Side-chain substitutions in a nanobody against Claviceps ribosomal protein mL53

The site on large ribosomal subunit protein mL53 from Claviceps poses a mixed chemical problem. Hydrophobic side chains lie among charged groups and exposed backbone, spread over helices, strands and loops, so a binder has to cover nonpolar surface while compensating the polar groups that lose contact with water. The binder examined here is a nanobody. All structures and outcomes are computed, and none has been confirmed by experiment.

Target sequence: MHTRFITKVTARFNPFSVCAKPARLFLTYLPPNARASGTSVETILLPRNTTEPSSLKVDFKDGKQLAFNCSRIPINMLVEEVERHCRALQKASDLSD

Starting nanobody: DVQLVESGGGLVQAGGSLRLSCAASGFTFEDYDVYWGRQAPGKGREWVSGIIGSNGFKAYASSVKGRFTISRDNAKNTLYLQMNNLKPEDTALYYCARLDDDEYGRMYWGQGTQVTVSS

Here is the predicted structure of the unmutated complex.
Amino acid sequence: MHTRFITKVTARFNPFSVCAKPARLFLTYLPPNARASGTSVETILLPRNTTEPSSLKVDFKDGKQLAFNCSRIPINMLVEEVERHCRALQKASDLSD
Amino acid sequence: DVQLVESGGGLVQAGGSLRLSCAASGFTFEDYDVYWGRQAPGKGREWVSGIIGSNGFKAYASSVKGRFTISRDNAKNTLYLQMNNLKPEDTALYYCARLDDDEYGRMYWGQGTQVTVSS
């Protein structure tokens, strides 16, 4: 996963829930140099009895935000949505003077 | 065999500090999501803090953020929890845990170390 165009990742999850896996796995898939490259990562553990679903939010350099309810999306589709926007930004960058 | 051994618990006055340790054997902490959890008398277990993945992203429950700091020493295969500004509501048996990302979602727990915060 390329984090070149990502400014912030926010993960909120309950480790007791199977629905936390997309958020946990997305953090694992980030490259080792993500923080050094200027990507901010915030991770919050939700209380045991929370009604809040596990979530992942990705902020991009162009100001776009993608927000995911991790109970409604598998990790592979979550990653594809993020990478699709990164590819669009890469294409726009390639066309700029 | 997977084994987790917690230490560093004790009696401390409110406002005090304590540092917990968890020594692991049978696996490498760096390869897994690892957590501190706690259980107060008569209550269910709750997650306190975690380190996610080999990149070491740190996570905190809102009730402890700013007061507790999780860390990991990969050379010593040891997980730490630095607890500052302790409050009576932090009184609990503290466990370290490994949470697998396989299809079974297995959790491995230590026996726990008691932390008691007096007012």

Numbering is sequential along each chain and follows no antibody scheme. Each variant is built on, and compared with, the working design, meaning the best design up to that point.

F57Q likely makes a poorer binder than the starting design. In the nanobody's CDR2, Phe57 rests against target Leu27, Leu30, Arg35 and Val41. The glutamine variant has no reliably modelled pose, but a polar amide is presumably a poor substitute for a ring in this largely nonpolar patch. Phe57 stays.

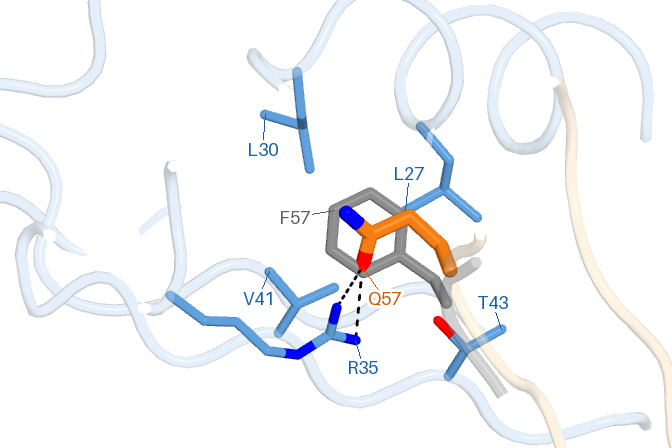
F57Q beside target Leu27, Leu30, Arg35 and Val41, with the old side chain in gray, the new one in orange and target residues in blue. Only one of the repeated predictions is pictured each time, with dashes for its possible hydrogen bonds; the discussion ignores those that don't recur across predictions.

Introduced together, Y35F+G105Y improve the predicted affinity. In CDR1, Phe35 keeps the tyrosine's contacts with target Phe13, Pro15 and Leu45. In CDR3, where Gly105 has no consistent contact, Tyr105 lies against target Pro15, Ser17, Val18 and Lys21 and hydrogen bonds to the backbone of Pro15 and Ser17. The added contacts are a plausible source of the gain, although this variant cannot separate the two substitutions. Both enter the working design.

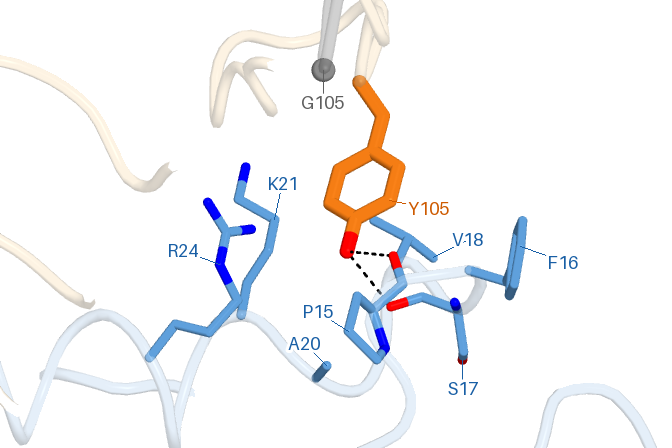
G105Y with target Pro15, Ser17, Val18 and Lys21.

The binder is next changed by Y105E, and a large impairment of binding is predicted. The ring that covers target Pro15, Ser17, Val18 and Lys21 is gone, and the complex cannot be modelled with confidence. Glutamate apparently cannot replace that packing, even with the target's positive Lys21 nearby, so Tyr105 is retained.

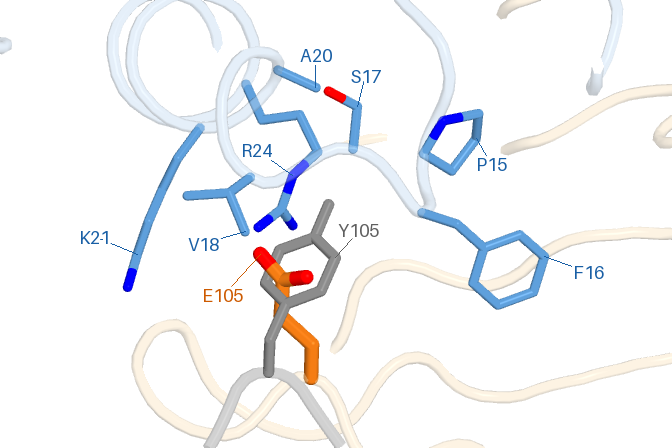
Y105E with target Pro15, Ser17, Val18 and Lys21.

With L99Y, the nanobody is likely a far poorer binder than the working design. Leu99 of CDR3 touches target Pro15 and Arg24 and makes a backbone hydrogen bond to Arg24. No dependable pose emerges for tyrosine, whose ring may be too large for this space.

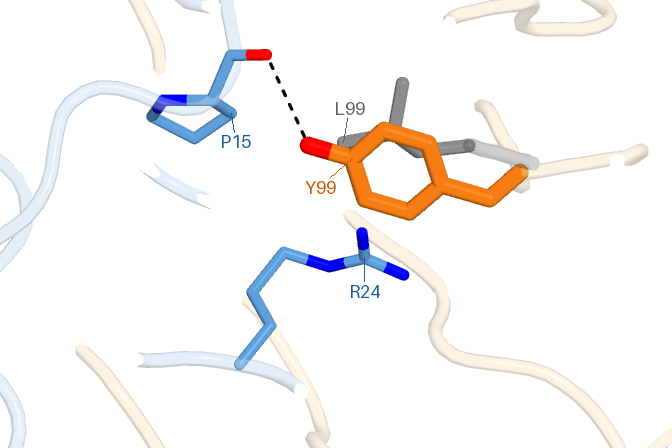
L99Y with target Pro15 and Arg24.

At the same position, L99M gives a lower predicted affinity. The binding geometry is again uncertain. Methionine is nonpolar like leucine but longer and unbranched, which suggests that hydrophobicity alone is insufficient beside target Pro15 and Arg24. The working design keeps leucine.

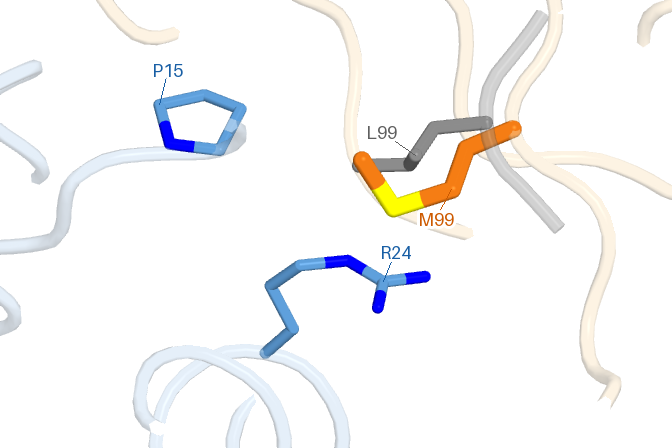
L99M with target Pro15 and Arg24.

The substitution N55D is expected to impair binding severely. Asn55 of CDR2 hydrogen bonds to the backbone of target Leu30, leans on Pro32 and forms a backbone hydrogen bond with Arg35. Aspartate has nearly the same shape, yet the variant has no trustworthy pose. A likely reason is that it trades a hydrogen bond donor for a charge next to the target backbone, and it is not adopted.

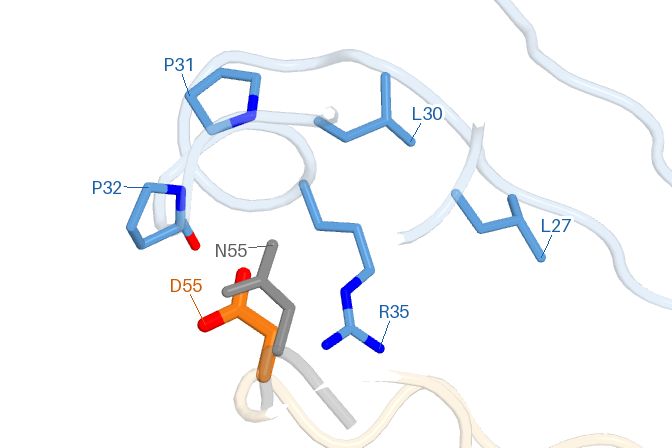
N55D with target Leu30, Pro32 and Arg35.

A59H likely yields a much weaker binder than the working design. The methyl group of Ala59, in CDR2, fits against Thr43 and Leu45 on a target strand, and the neighbouring binder residue Tyr60 pairs with that strand's backbone. The histidine variant cannot be placed reliably, perhaps because its ring prevents so close an approach.

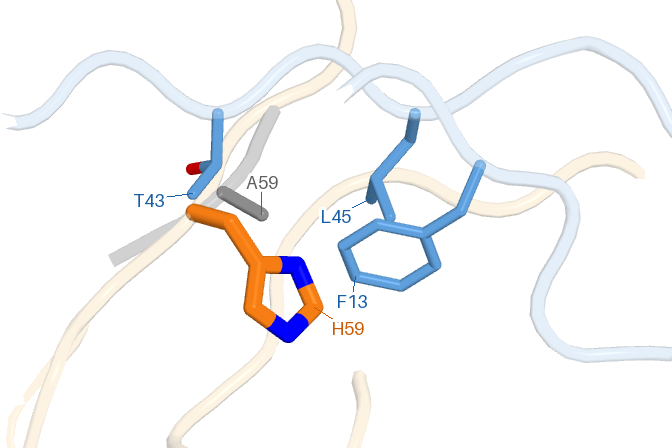
A59H with target Phe13, Thr43 and Leu45.

Introduced as a pair, G56H+Y105G compromise the predicted affinity. Gly56 of CDR2 only grazes target Arg35, whereas Tyr105 contacts Pro15, Ser17, Val18 and Lys21. Removing the tyrosine could account for the decline, but with no clear pose the effect of His56 remains unknown. Neither substitution is kept.

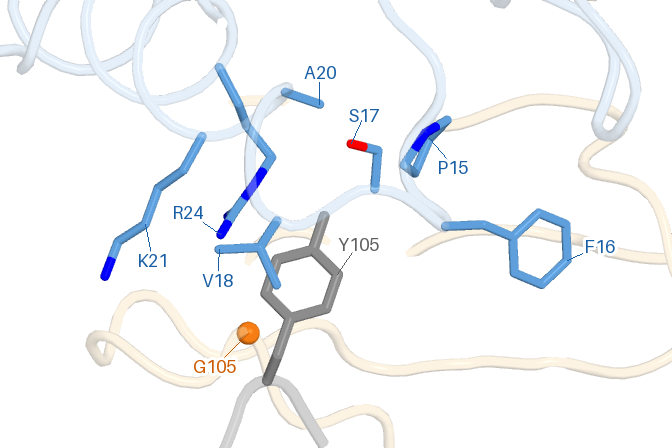
Y105G with target Pro15, Ser17, Val18 and Lys21.

When the binder is changed by K58Q, enhanced binding is predicted. Lys58 of CDR2 makes a backbone hydrogen bond to target Thr43, while Gln58 hardly reaches that residue, so the contacts do not explain the gain. Gln58 joins the working design.

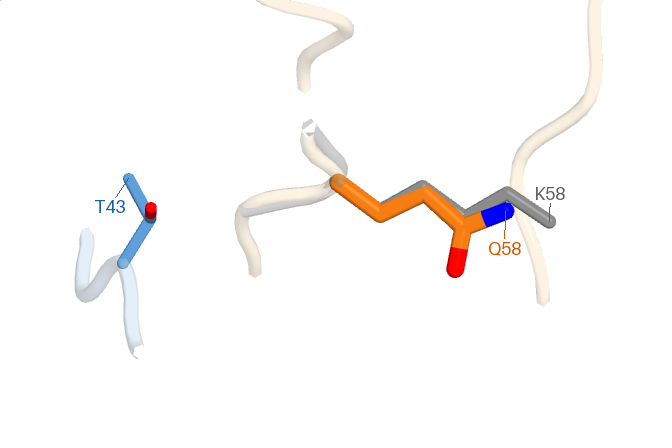
K58Q with target Thr43.

I52M+A59Y likely produce a far poorer binder than the working design. In CDR2, Ile52 sits against target Phe13, Arg24 and Leu27, and Ala59 against Thr43 and Leu45. The variant settles into no convincing pose. Crowding at position 59 would agree with the A59H result, but the methionine may also contribute, and both substitutions are set aside.

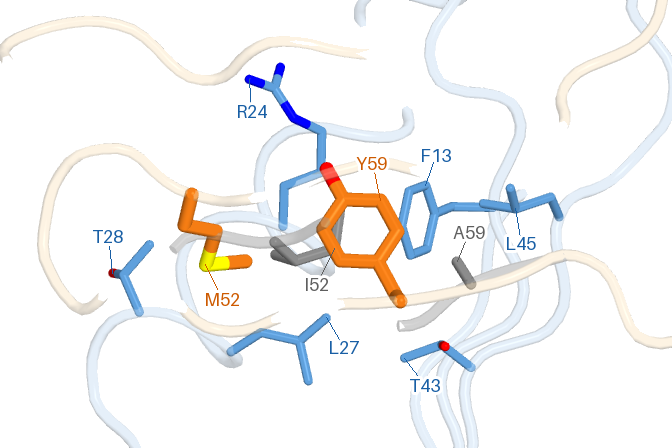
I52M+A59Y with target Phe13, Arg24, Leu27, Thr43 and Leu45.

Placed in CDR3, Y105W gives a sharply reduced predicted affinity. In the working design, Tyr105 hydrogen bonds to target Arg24 as well as to the backbone of Pro15 and Ser17. Tryptophan leaves the pose unresolved. Although aromatic, it is larger and lacks the hydroxyl, so it probably cannot reproduce this arrangement.

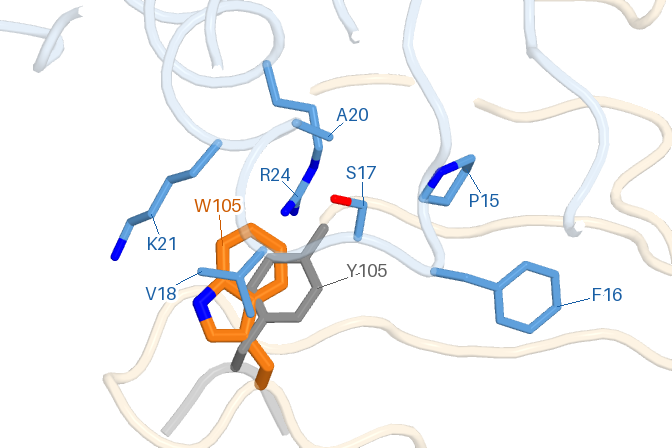
Y105W with target Pro15, Ser17, Lys21 and Arg24.

The binder is then changed by L99V, and a large enhancement of binding is predicted. Val99 keeps both the packing and the backbone hydrogen bond with target Arg24 but gives up the contact with Pro15, so the contacts alone do not account for the gain. Since tyrosine and methionine both fare worse than leucine, a shorter side chain may let CDR3 settle more comfortably on the target. Val99 is carried forward.

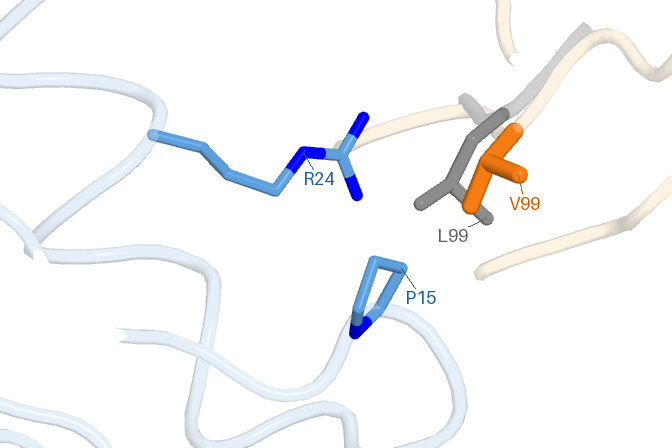
L99V with target Pro15 and Arg24.

Q58N likely makes a better binder than the working design. Like glutamine, Asn58 only brushes target Thr43. Elsewhere, binder Ile52 picks up packing against target Arg24, and binder Gly56 gains a backbone hydrogen bond to target Arg35. The benefit may therefore be indirect, through a small adjustment of CDR2. Asn58 is adopted.

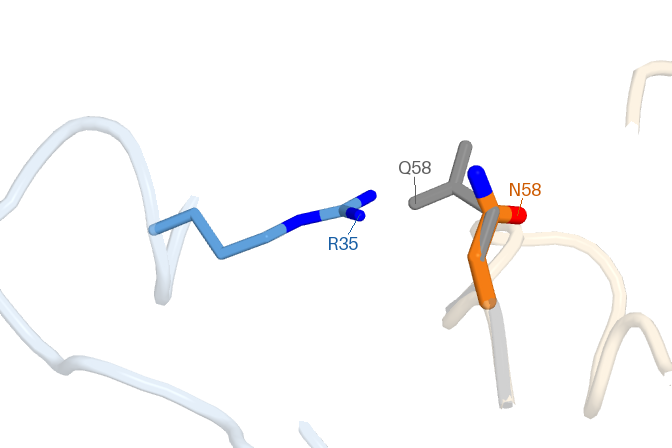
Q58N with target Arg35.

Introduced into this design, Y105F strongly compromises the predicted affinity. Phe105 still lies against the target, at Phe16, Ser17 and Val18, but the hydrogen bonds to Pro15, Ser17 and Arg24 disappear, as does packing with Pro15 and Lys21. The side chains differ only by a hydroxyl, which suggests that this group both bonds to the target and positions the ring.

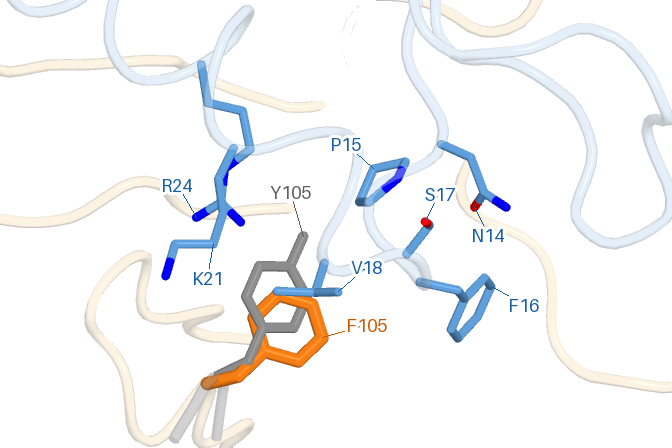
Y105F with target Pro15, Phe16, Ser17, Val18 and Arg24.

With F35Y+Y105H, the expected consequence for binding is a large impairment. Tyr35 preserves the packing of Phe35 and adds a hydrogen bond to target Arg24. His105 bonds to the backbone of target Pro15 and Phe16, but packs only against Val18 and has no bond to Arg24. Binder Asp33, Ile52 and Val99 also lose their packing on that arginine. Either substitution could be responsible, and neither is retained.

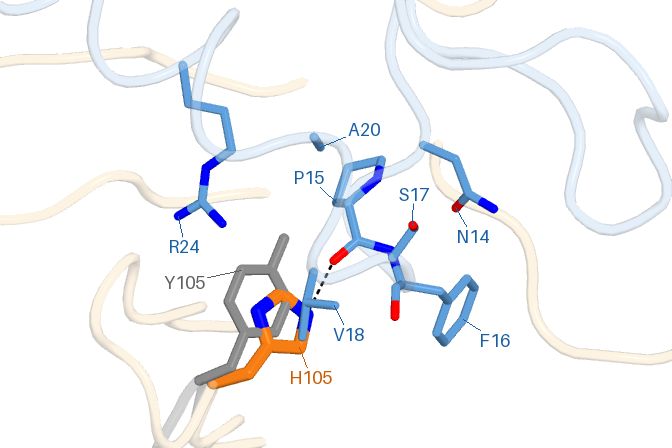
Y105H with target Pro15, Phe16, Val18 and Arg24.

Y105M likely gives a much poorer binder than the working design. Met105 maintains contact with target Val18 and Lys21 but makes none of the tyrosine's hydrogen bonds, and binder Val99 no longer packs against target Arg24. Nonpolar contact alone appears inadequate here, and Tyr105 stays.

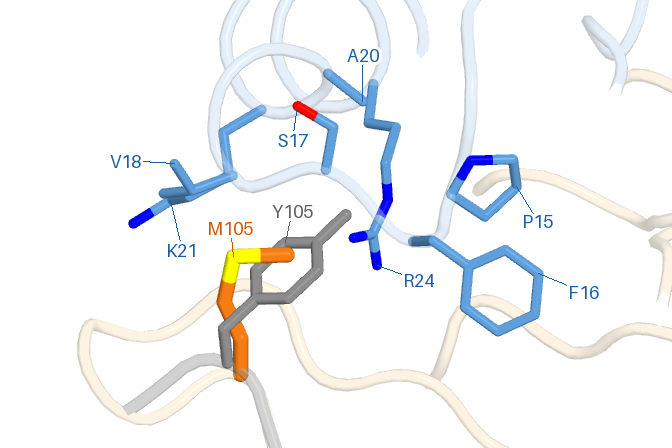
Y105M with target Val18, Lys21 and Arg24.

The best design overall carries Y35F+K58N+L99V+G105Y. Its interface is modelled with confidence, and it is predicted to bind far better than the starting nanobody.

Final sequence: DVQLVESGGGLVQAGGSLRLSCAASGFTFEDYDVFWGRQAPGKGREWVSGIIGSNGFNAYASSVKGRFTISRDNAKNTLYLQMNNLKPEDTALYYCARVDDDEYYRMYWGQGTQVTVSS

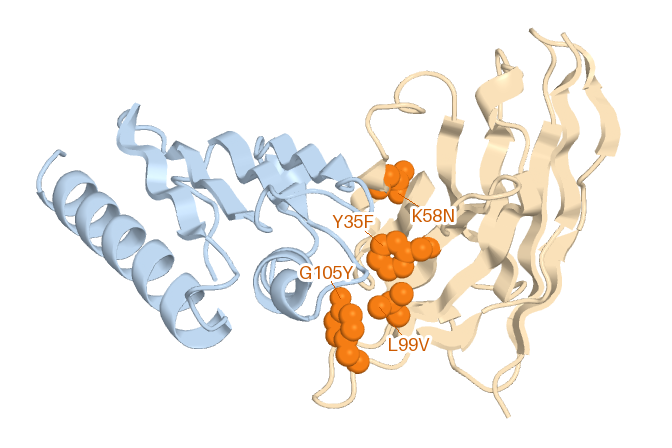
The whole final complex, with the target in pale blue, the binder in pale orange and the side chains that differ from the start as orange spheres.

The predictions favor a binder that combines close packing with hydrogen bonds to the target's backbone. In CDR3 they call for tyrosine at 105, whose ring and hydroxyl suit the region around target Pro15, Ser17 and Arg24, and for compact valine at 99 beside Arg24. In CDR2 they favor phenylalanine at 57 on the nonpolar patch, a neutral asparagine at 55 near the backbone of target Leu30, and a small alanine at 59 against the strand. At 58, asparagine is preferred to glutamine, and glutamine to lysine, despite little direct contact.

The modelled interface also rests on binder residues never varied on their own: Phe35 and Ile52 around target Phe13; Trp47, Met107 and Trp109 around target Phe16; and Asp33 and Lys65, which form salt bridges with target Arg24 and Glu42, respectively. In the binder, the predictions argue against long or bulky side chains at 99, rings at 59, a negative charge at 55, a polar amide at 57, and every tested replacement of Tyr105, including other aromatics.